The target is profilin from Brassica: MSWQSYVDDHLMCDVEGNHLTAAAILGQDGSVWAQSAAFPQLKTEEINGITKDFEEPGFLAPTGLFLGGAKYMVIQGEPGAVIRGKKGPGGVTIKKTTQALVIGIYEEPMTGGQCNLVVERLGDYLIESDL

The starting binder is a nanobody, numbered sequentially rather than by an antibody scheme: QVQLVESGGGLVQAGGSLRLSCTASGRTDSLNTTAWFRQAPGKERDRVSAIILEDDLTWYHDSVKGRFTISRDNAKNTVYLQMNSLKPEDTAVYYCAAREKSTGGRSRLYEYWGQGTQVTVSS

Backbone model:
């Protein structure tokens, strides 16, 4: 199994009739281990903001979460573990693991709960394997 | 109980190659992850590569990515580390370690460790 297979088979999979719009697995330095075709290219400052918020929960809340220049309102996450963002009828879930960031971007008809389920399930699997 | 035995270390010139082996015995069916760590004198022990035994997903530290390849032979209960393009900075004692799968979205420590095998890369 490759990292790309995890994106294709475990993130971009069917979730109750819906699919993520885009997904990726990144190293915590922002290097791309695998990504879906539509996943935006992240800027260095965007990655730095994400890692800073995991280190200091709440860092992004006043300014927003940015992915490829798109702004998401930060909503209730799990400090140090999960960042969640909302943008209109869509949003994003970012799960930190031991070695990686697992990211899923969704839009209607997928719900934020469905995005959280698939992203955090893979993230937990990686943590359970010390990755 | 699980026992791990490393082999394949030695002295090699820069640019050379070595293959380390880690053979597991005992109750190995519960293992989830096998990793290679290394420790140079005066340095902390660092994980250089890992493999998830369920699906052969591999991970590499950036310092070895593209030069080292982790693999396994399930029939022999053996995990390998192919080390190519070796540099003096790769000089260390290399340890094989293994762990069982944790639950509840939590990490756990590596429970089983080999004795280590010395790798020395001369310039």

The site joins profilin's N-terminal residues, Met1 to Tyr6, with its C-terminal helix and tail, Tyr125 to Leu131. The nanobody's CDR2 loop lies against the N-terminus, while CDR3 meets profilin's Glu128 and Asp130, the latter also paired with framework Arg47. All structures and binding changes described here are computed, reflecting a prediction model's assessment of each interface rather than any measurement.

## Candidate 1: positions 32 and 54

Together, p.Asn32Arg in CDR1 and p.Glu54Arg in CDR2 are predicted to boost binding. Binder Asn32 offers only a hydrogen bond to target Ser129, whereas arginine lies along Tyr125, Glu128 and Ser129 and forms a salt bridge with Glu128. Residue 54 merely grazes target Tyr125 in either form. The new charge pair is the likelier cause, outweighing two lost CDR3 hydrogen bonds, although neither substitution is tested alone. Both are retained.

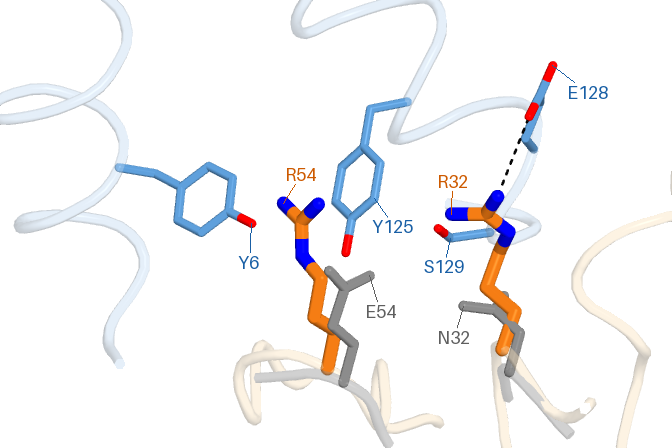
The p.Asn32Arg and p.Glu54Arg substitutions near target Tyr125, Glu128 and Ser129, with old side chains gray, new ones orange and target residues blue. Throughout, dashed lines are the polar contacts of just the one model drawn; only those that persist from model to model count as bonds in the text.

## Candidate 2: positions 52 and 57

The CDR2 pair p.Ile52Val and p.Leu57Trp is inferior to the incumbent by the score. The nanobody adopts a different pose: residue 52 leaves target Ser129 and Leu131, and residue 57 abandons Ser2, Trp3 and Tyr6 for His10, Leu122 and Tyr125. Tryptophan may be too bulky for the N-terminal niche, though the shortened residue 52 could also contribute.

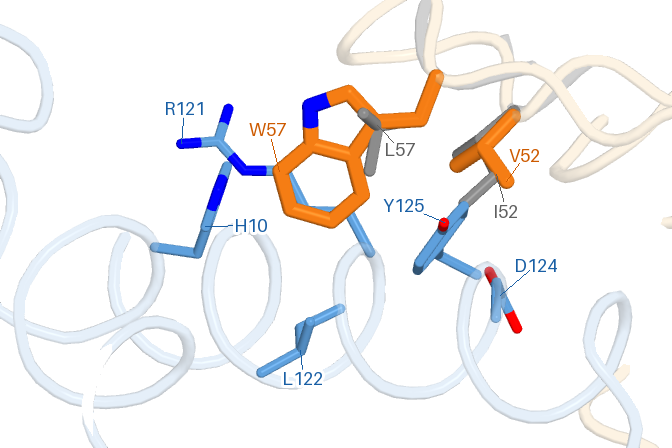
The p.Ile52Val and p.Leu57Trp substitutions near target His10, Leu122 and Tyr125, with the old binder laid onto the new pose.

## Candidate 3: positions 54 and 110

With p.Arg54Lys and, in CDR3, p.Tyr110Phe, the predicted effect is strongly negative. Lysine, like arginine, only brushes target Tyr125. The incumbent's Tyr110 both rests against and hydrogen-bonds to target Asp130, and phenylalanine preserves only the packing. Removing a hydroxyl partner from that carboxylate is the more plausible cost.

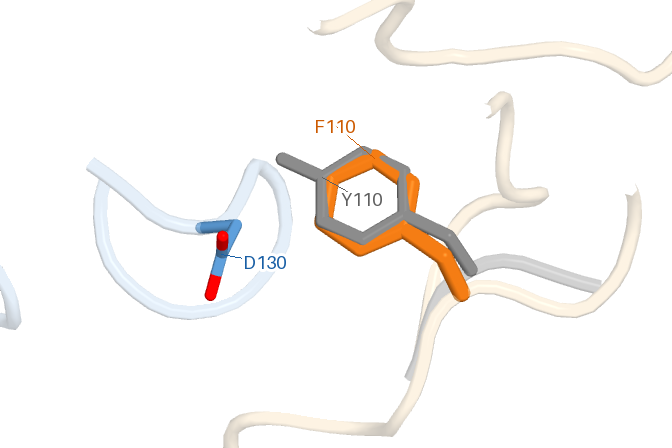
The p.Tyr110Phe substitution beside target Asp130.

## Candidate 4: positions 32, 57 and 99

A candidate carrying p.Arg32Lys, p.Leu57Trp and p.Arg99His is far less likely to bind, by the model. No reliable pose emerges, so new contacts cannot be read. The substitutions put at risk Arg32's salt bridge to target Glu128, Leu57's fit against the N-terminus, and the hydrogen bond from CDR3 Arg99 to the Glu128 backbone. Their shares cannot be separated.

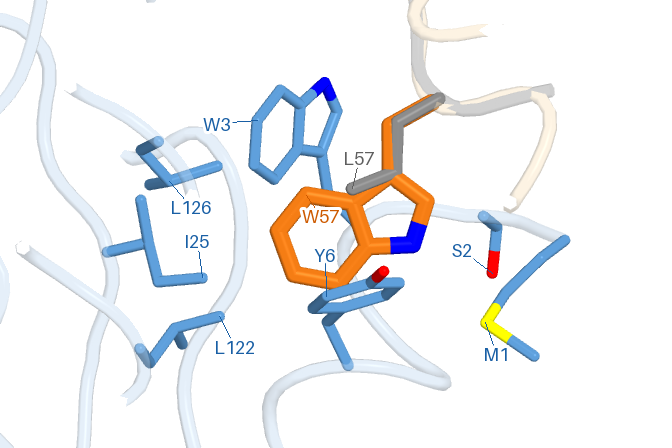
The p.Leu57Trp substitution near target Ser2, Trp3 and Tyr6, with the variant laid onto the earlier pose.

## Candidate 5: positions 104 and 107

In CDR3, p.Gly104Ser with p.Ser107Pro is superior by the score. Neither original residue holds a steady contact, and afterwards only Pro107 skims target Asp130. Nearby hydrogen bonds shift: the binder's Arg32 gains one to Ser129 and its Ser102 one to the Glu128 backbone, while its Arg99 loses one. Replacing glycine and introducing proline both restrict a backbone, so a stiffer loop may explain the gain. This candidate becomes the incumbent.

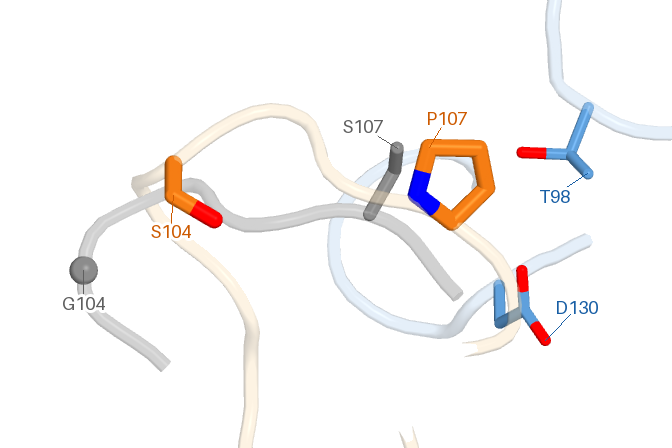
The p.Gly104Ser and p.Ser107Pro substitutions with target Thr98 and Asp130.

## Candidate 6: positions 55 and 57

Introducing p.Asp55Phe and p.Leu57Met into CDR2 is predicted to diminish binding sharply. Binder Asp55 hydrogen-bonds to target Tyr6 and Tyr125 and pairs backbone to backbone with Met1. Phenylalanine cannot accept the tyrosines' hydrogen bonds, and in an altered pose it lies against target Leu117, Glu120, Arg121 and Asp124, with binder Met57 on Arg121 and Tyr125. The loop has probably lost a polar anchor.

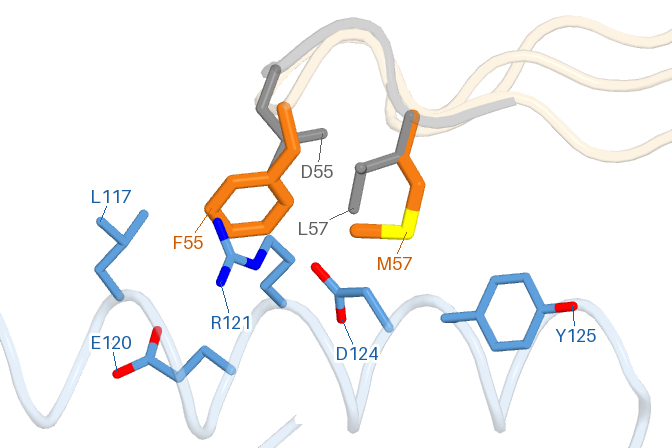
The p.Asp55Phe and p.Leu57Met substitutions near target Glu120, Arg121, Asp124 and Tyr125, with the old binder laid onto the new pose.

## Candidate 7: position 57

Alone, p.Leu57Val has a positive predicted effect. Valine touches the same target residues as leucine, Ser2, Trp3 and Tyr6, with one carbon fewer. Elsewhere, binder Arg54 gains a hydrogen bond to Tyr125 and Arg99 regains its bond to the Glu128 backbone, while the two bonds acquired in candidate 5 disappear. The compact side chain may let CDR2 settle more comfortably, and it is carried forward.

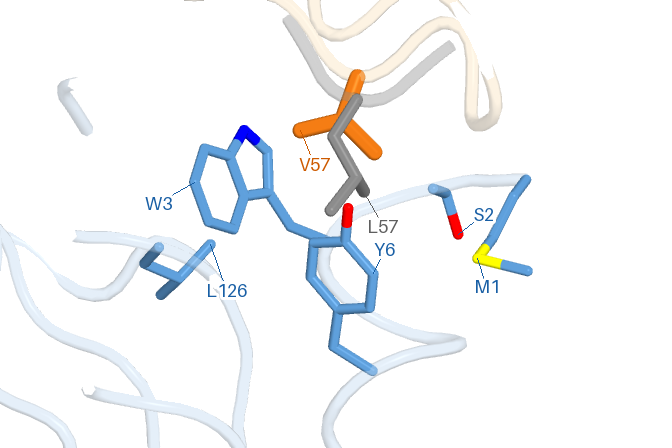
The p.Leu57Val substitution against target Ser2, Trp3 and Tyr6.

## Candidate 8: positions 32 and 55

The combination of p.Arg32Ile and p.Asp55Ile is greatly inferior by the score. The model cannot place this nanobody with confidence. Isoleucine can reproduce neither Arg32's salt bridge to target Glu128 nor Asp55's hydrogen bonds to target Tyr6 and Tyr125, and either loss might account for the result.

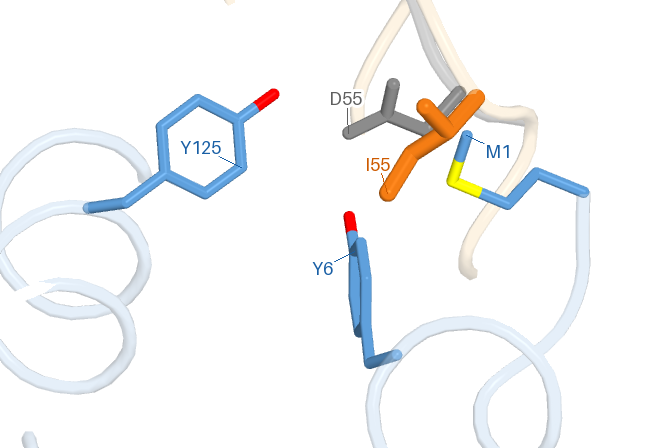
The p.Asp55Ile substitution near target Met1, Tyr6 and Tyr125, with the variant laid onto the earlier pose.

## Candidate 9: positions 99 and 110

By the model, p.Arg99Thr and p.Tyr110Val make the nanobody much less likely to bind. The original CDR3 residues both lie against target Asp130, and they hydrogen-bond to the Glu128 backbone and Asp130, respectively. Their replacements, apparently too short, make no lasting contact. Binder Arg47 also loses its bond to the Asp130 backbone, and binder Trp59 its bond to Gln99, suggesting wider loosening.

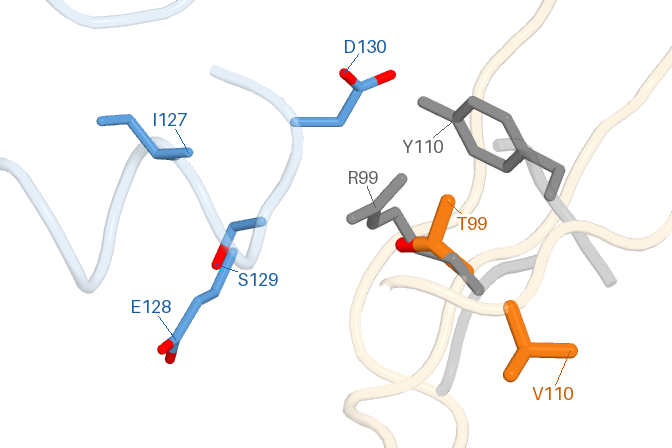
The p.Arg99Thr and p.Tyr110Val substitutions near target Glu128 and Asp130.

## Candidate 10: positions 99, 105 and 108

Three CDR3 substitutions, p.Arg99Leu, p.Gly105Arg and p.Arg108Met, are predicted to diminish binding severely. The pose becomes uncertain. In the incumbent, Gly105 has no steady contact, and Arg108 bonds to target Asp130 through its backbone, which methionine could also do. Suspicion therefore falls on Leu99, whose side chain cannot donate a hydrogen bond to target Glu128, though added bulk at 105 may matter too.

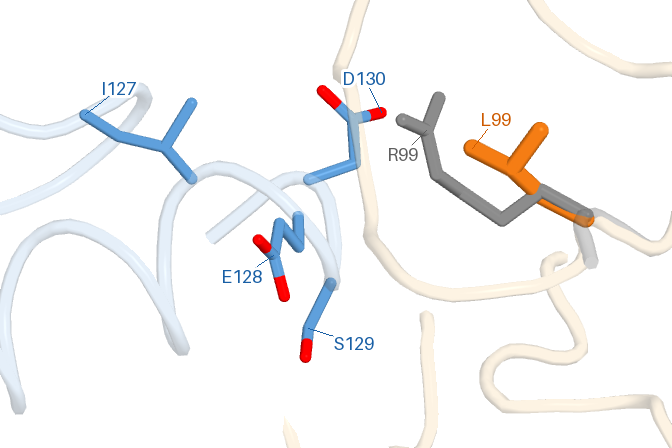
The p.Arg99Leu substitution near target Glu128 and Asp130, with the variant laid onto the earlier pose.

## Candidate 11: positions 54 and 110

Pairing p.Arg54Met with p.Tyr110Phe gives a markedly negative predicted effect. Methionine gives up arginine's packing and hydrogen bond with target Tyr125. Phenylalanine again touches target Asp130 without a hydrogen bond, and binder Arg47 loses its bond to that residue's backbone. The parallel with candidate 3 implicates the Tyr110 hydroxyl, although position 54 changes in both.

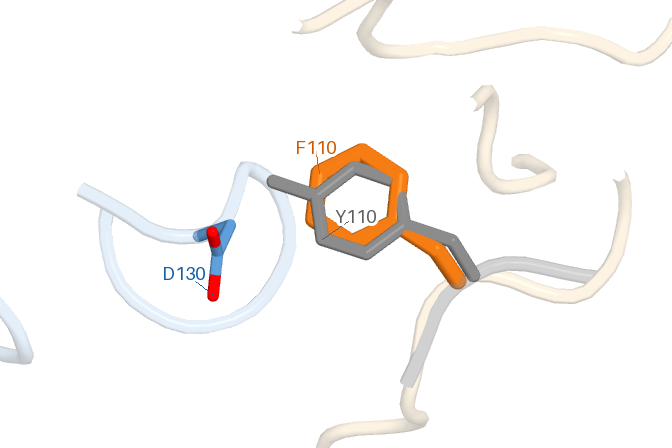
The p.Tyr110Phe substitution next to target Asp130.

## Candidate 12: positions 54, 102 and 108

Taken together, p.Arg54Ser, p.Ser102Gly and p.Arg108Gly are predicted to boost binding. Serine keeps the hydrogen bond to target Tyr125 despite losing the packing, residue 102 has no steady contact either way, and Gly108 preserves the backbone bond to target Asp130. Both arginine side chains thus seem dispensable, but the contacts do not explain the improvement. All three substitutions join the incumbent.

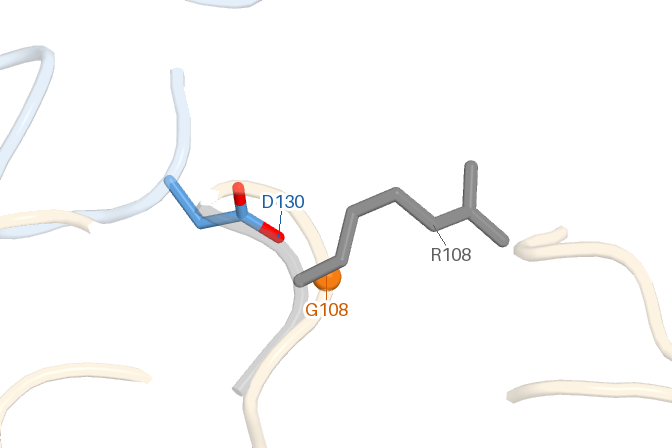
The p.Arg108Gly substitution beside target Asp130.

## Candidate 13: positions 55 and 106

The nanobody bearing p.Asp55Met and p.Arg106Glu is far inferior by the score. It yields no dependable pose. Methionine removes the carboxylate that bridges target Tyr6 and Tyr125, while glutamate puts a negative charge where CDR3 Arg106 grazes target Asp130. Lost hydrogen bonds and charge repulsion are both credible causes.

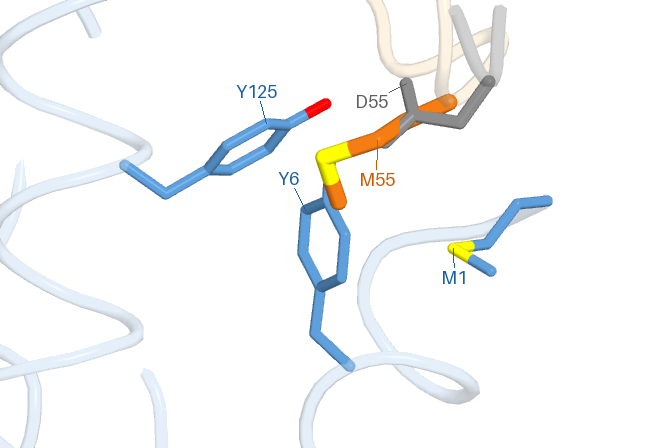
The p.Asp55Met substitution near target Met1, Tyr6 and Tyr125, with the variant laid onto the earlier pose.

## Candidate 14: positions 56 and 106

With p.Asp56Pro and p.Arg106Tyr, the nanobody is less likely to bind, by the model. Residue 56 remains at the edge of target Met1, now also brushing Ser2, and Tyr106 loses arginine's faint contact with Asp130. Binder Ser54 no longer bonds to Tyr125, and binder Val57 lifts off Met1. Proline may distort CDR2, although its effect is not isolated.

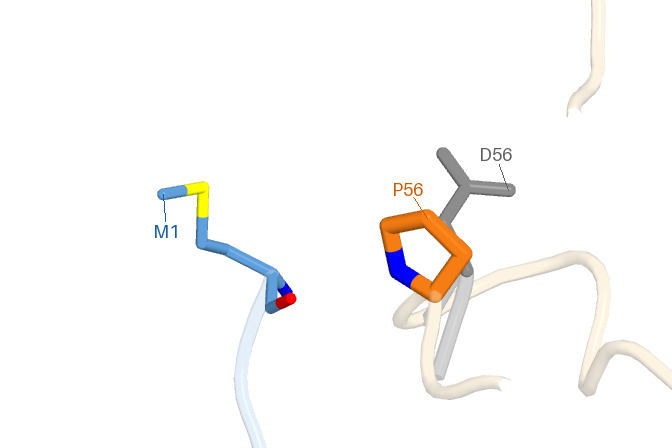
The p.Asp56Pro substitution near target Met1.

## Candidate 15: position 105

The single substitution p.Gly105Ala leaves predicted binding essentially unchanged. Glycine lightly touches target Ile127 and Glu128, and alanine only Ile127. A methyl group seems to be tolerated at this CDR3 edge without adding anything, and the incumbent stands.

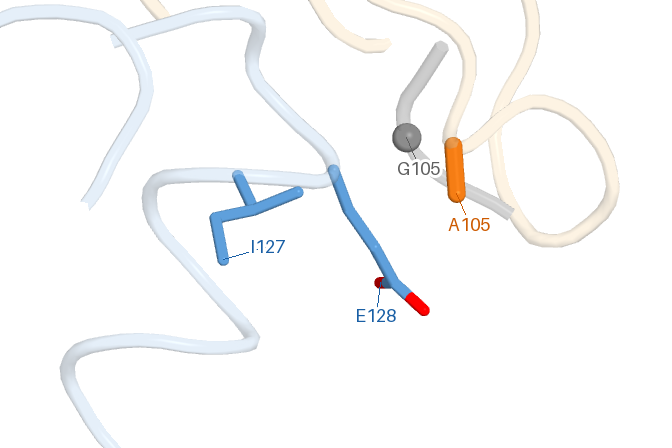
The p.Gly105Ala substitution near target Ile127 and Glu128.

## The resulting design

Candidate 12 is the best overall, far superior to the start by the score and with a confidently predicted interface. Relative to the start, it carries p.Asn32Arg, p.Glu54Ser, p.Leu57Val, p.Ser102Gly, p.Gly104Ser, p.Ser107Pro and p.Arg108Gly.

Its sequence is: QVQLVESGGGLVQAGGSLRLSCTASGRTDSLRTTAWFRQAPGKERDRVSAIILSDDVTWYHDSVKGRFTISRDNAKNTVYLQMNSLKPEDTAVYYCAAREKGTSGRPGLYEYWGQGTQVTVSS

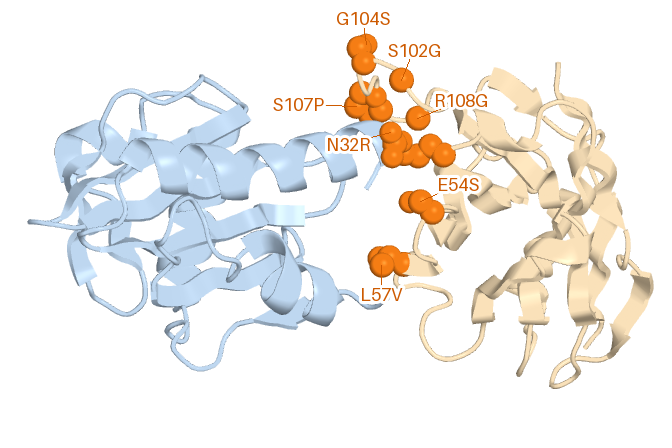
The final complex, with profilin pale blue, the nanobody pale orange and side chains that differ from the start as orange spheres.

At profilin's N-terminal side, the predictions favor a binder with aspartate at 55 to bridge target Tyr6 and Tyr125, a small hydrophobic valine at 57 against Met1 to Tyr6, and a hydrogen-bonding residue at 54, where serine suffices. Binder Ile52 and Trp59 supply hydrophobic cover for target Leu131. At the acidic C-terminus, they favor arginine at 32 and 99 for target Glu128, and arginine at 47 with tyrosine at 110 for Asp130. Position 108 appears to need only its backbone.

The changes to avoid, inferred largely from combined substitutions, are hydrophobic residues at 55, tryptophan at 57, proline at 56, shorter side chains at 99, loss of the hydroxyl at 110, and possibly negative charge near target Asp130.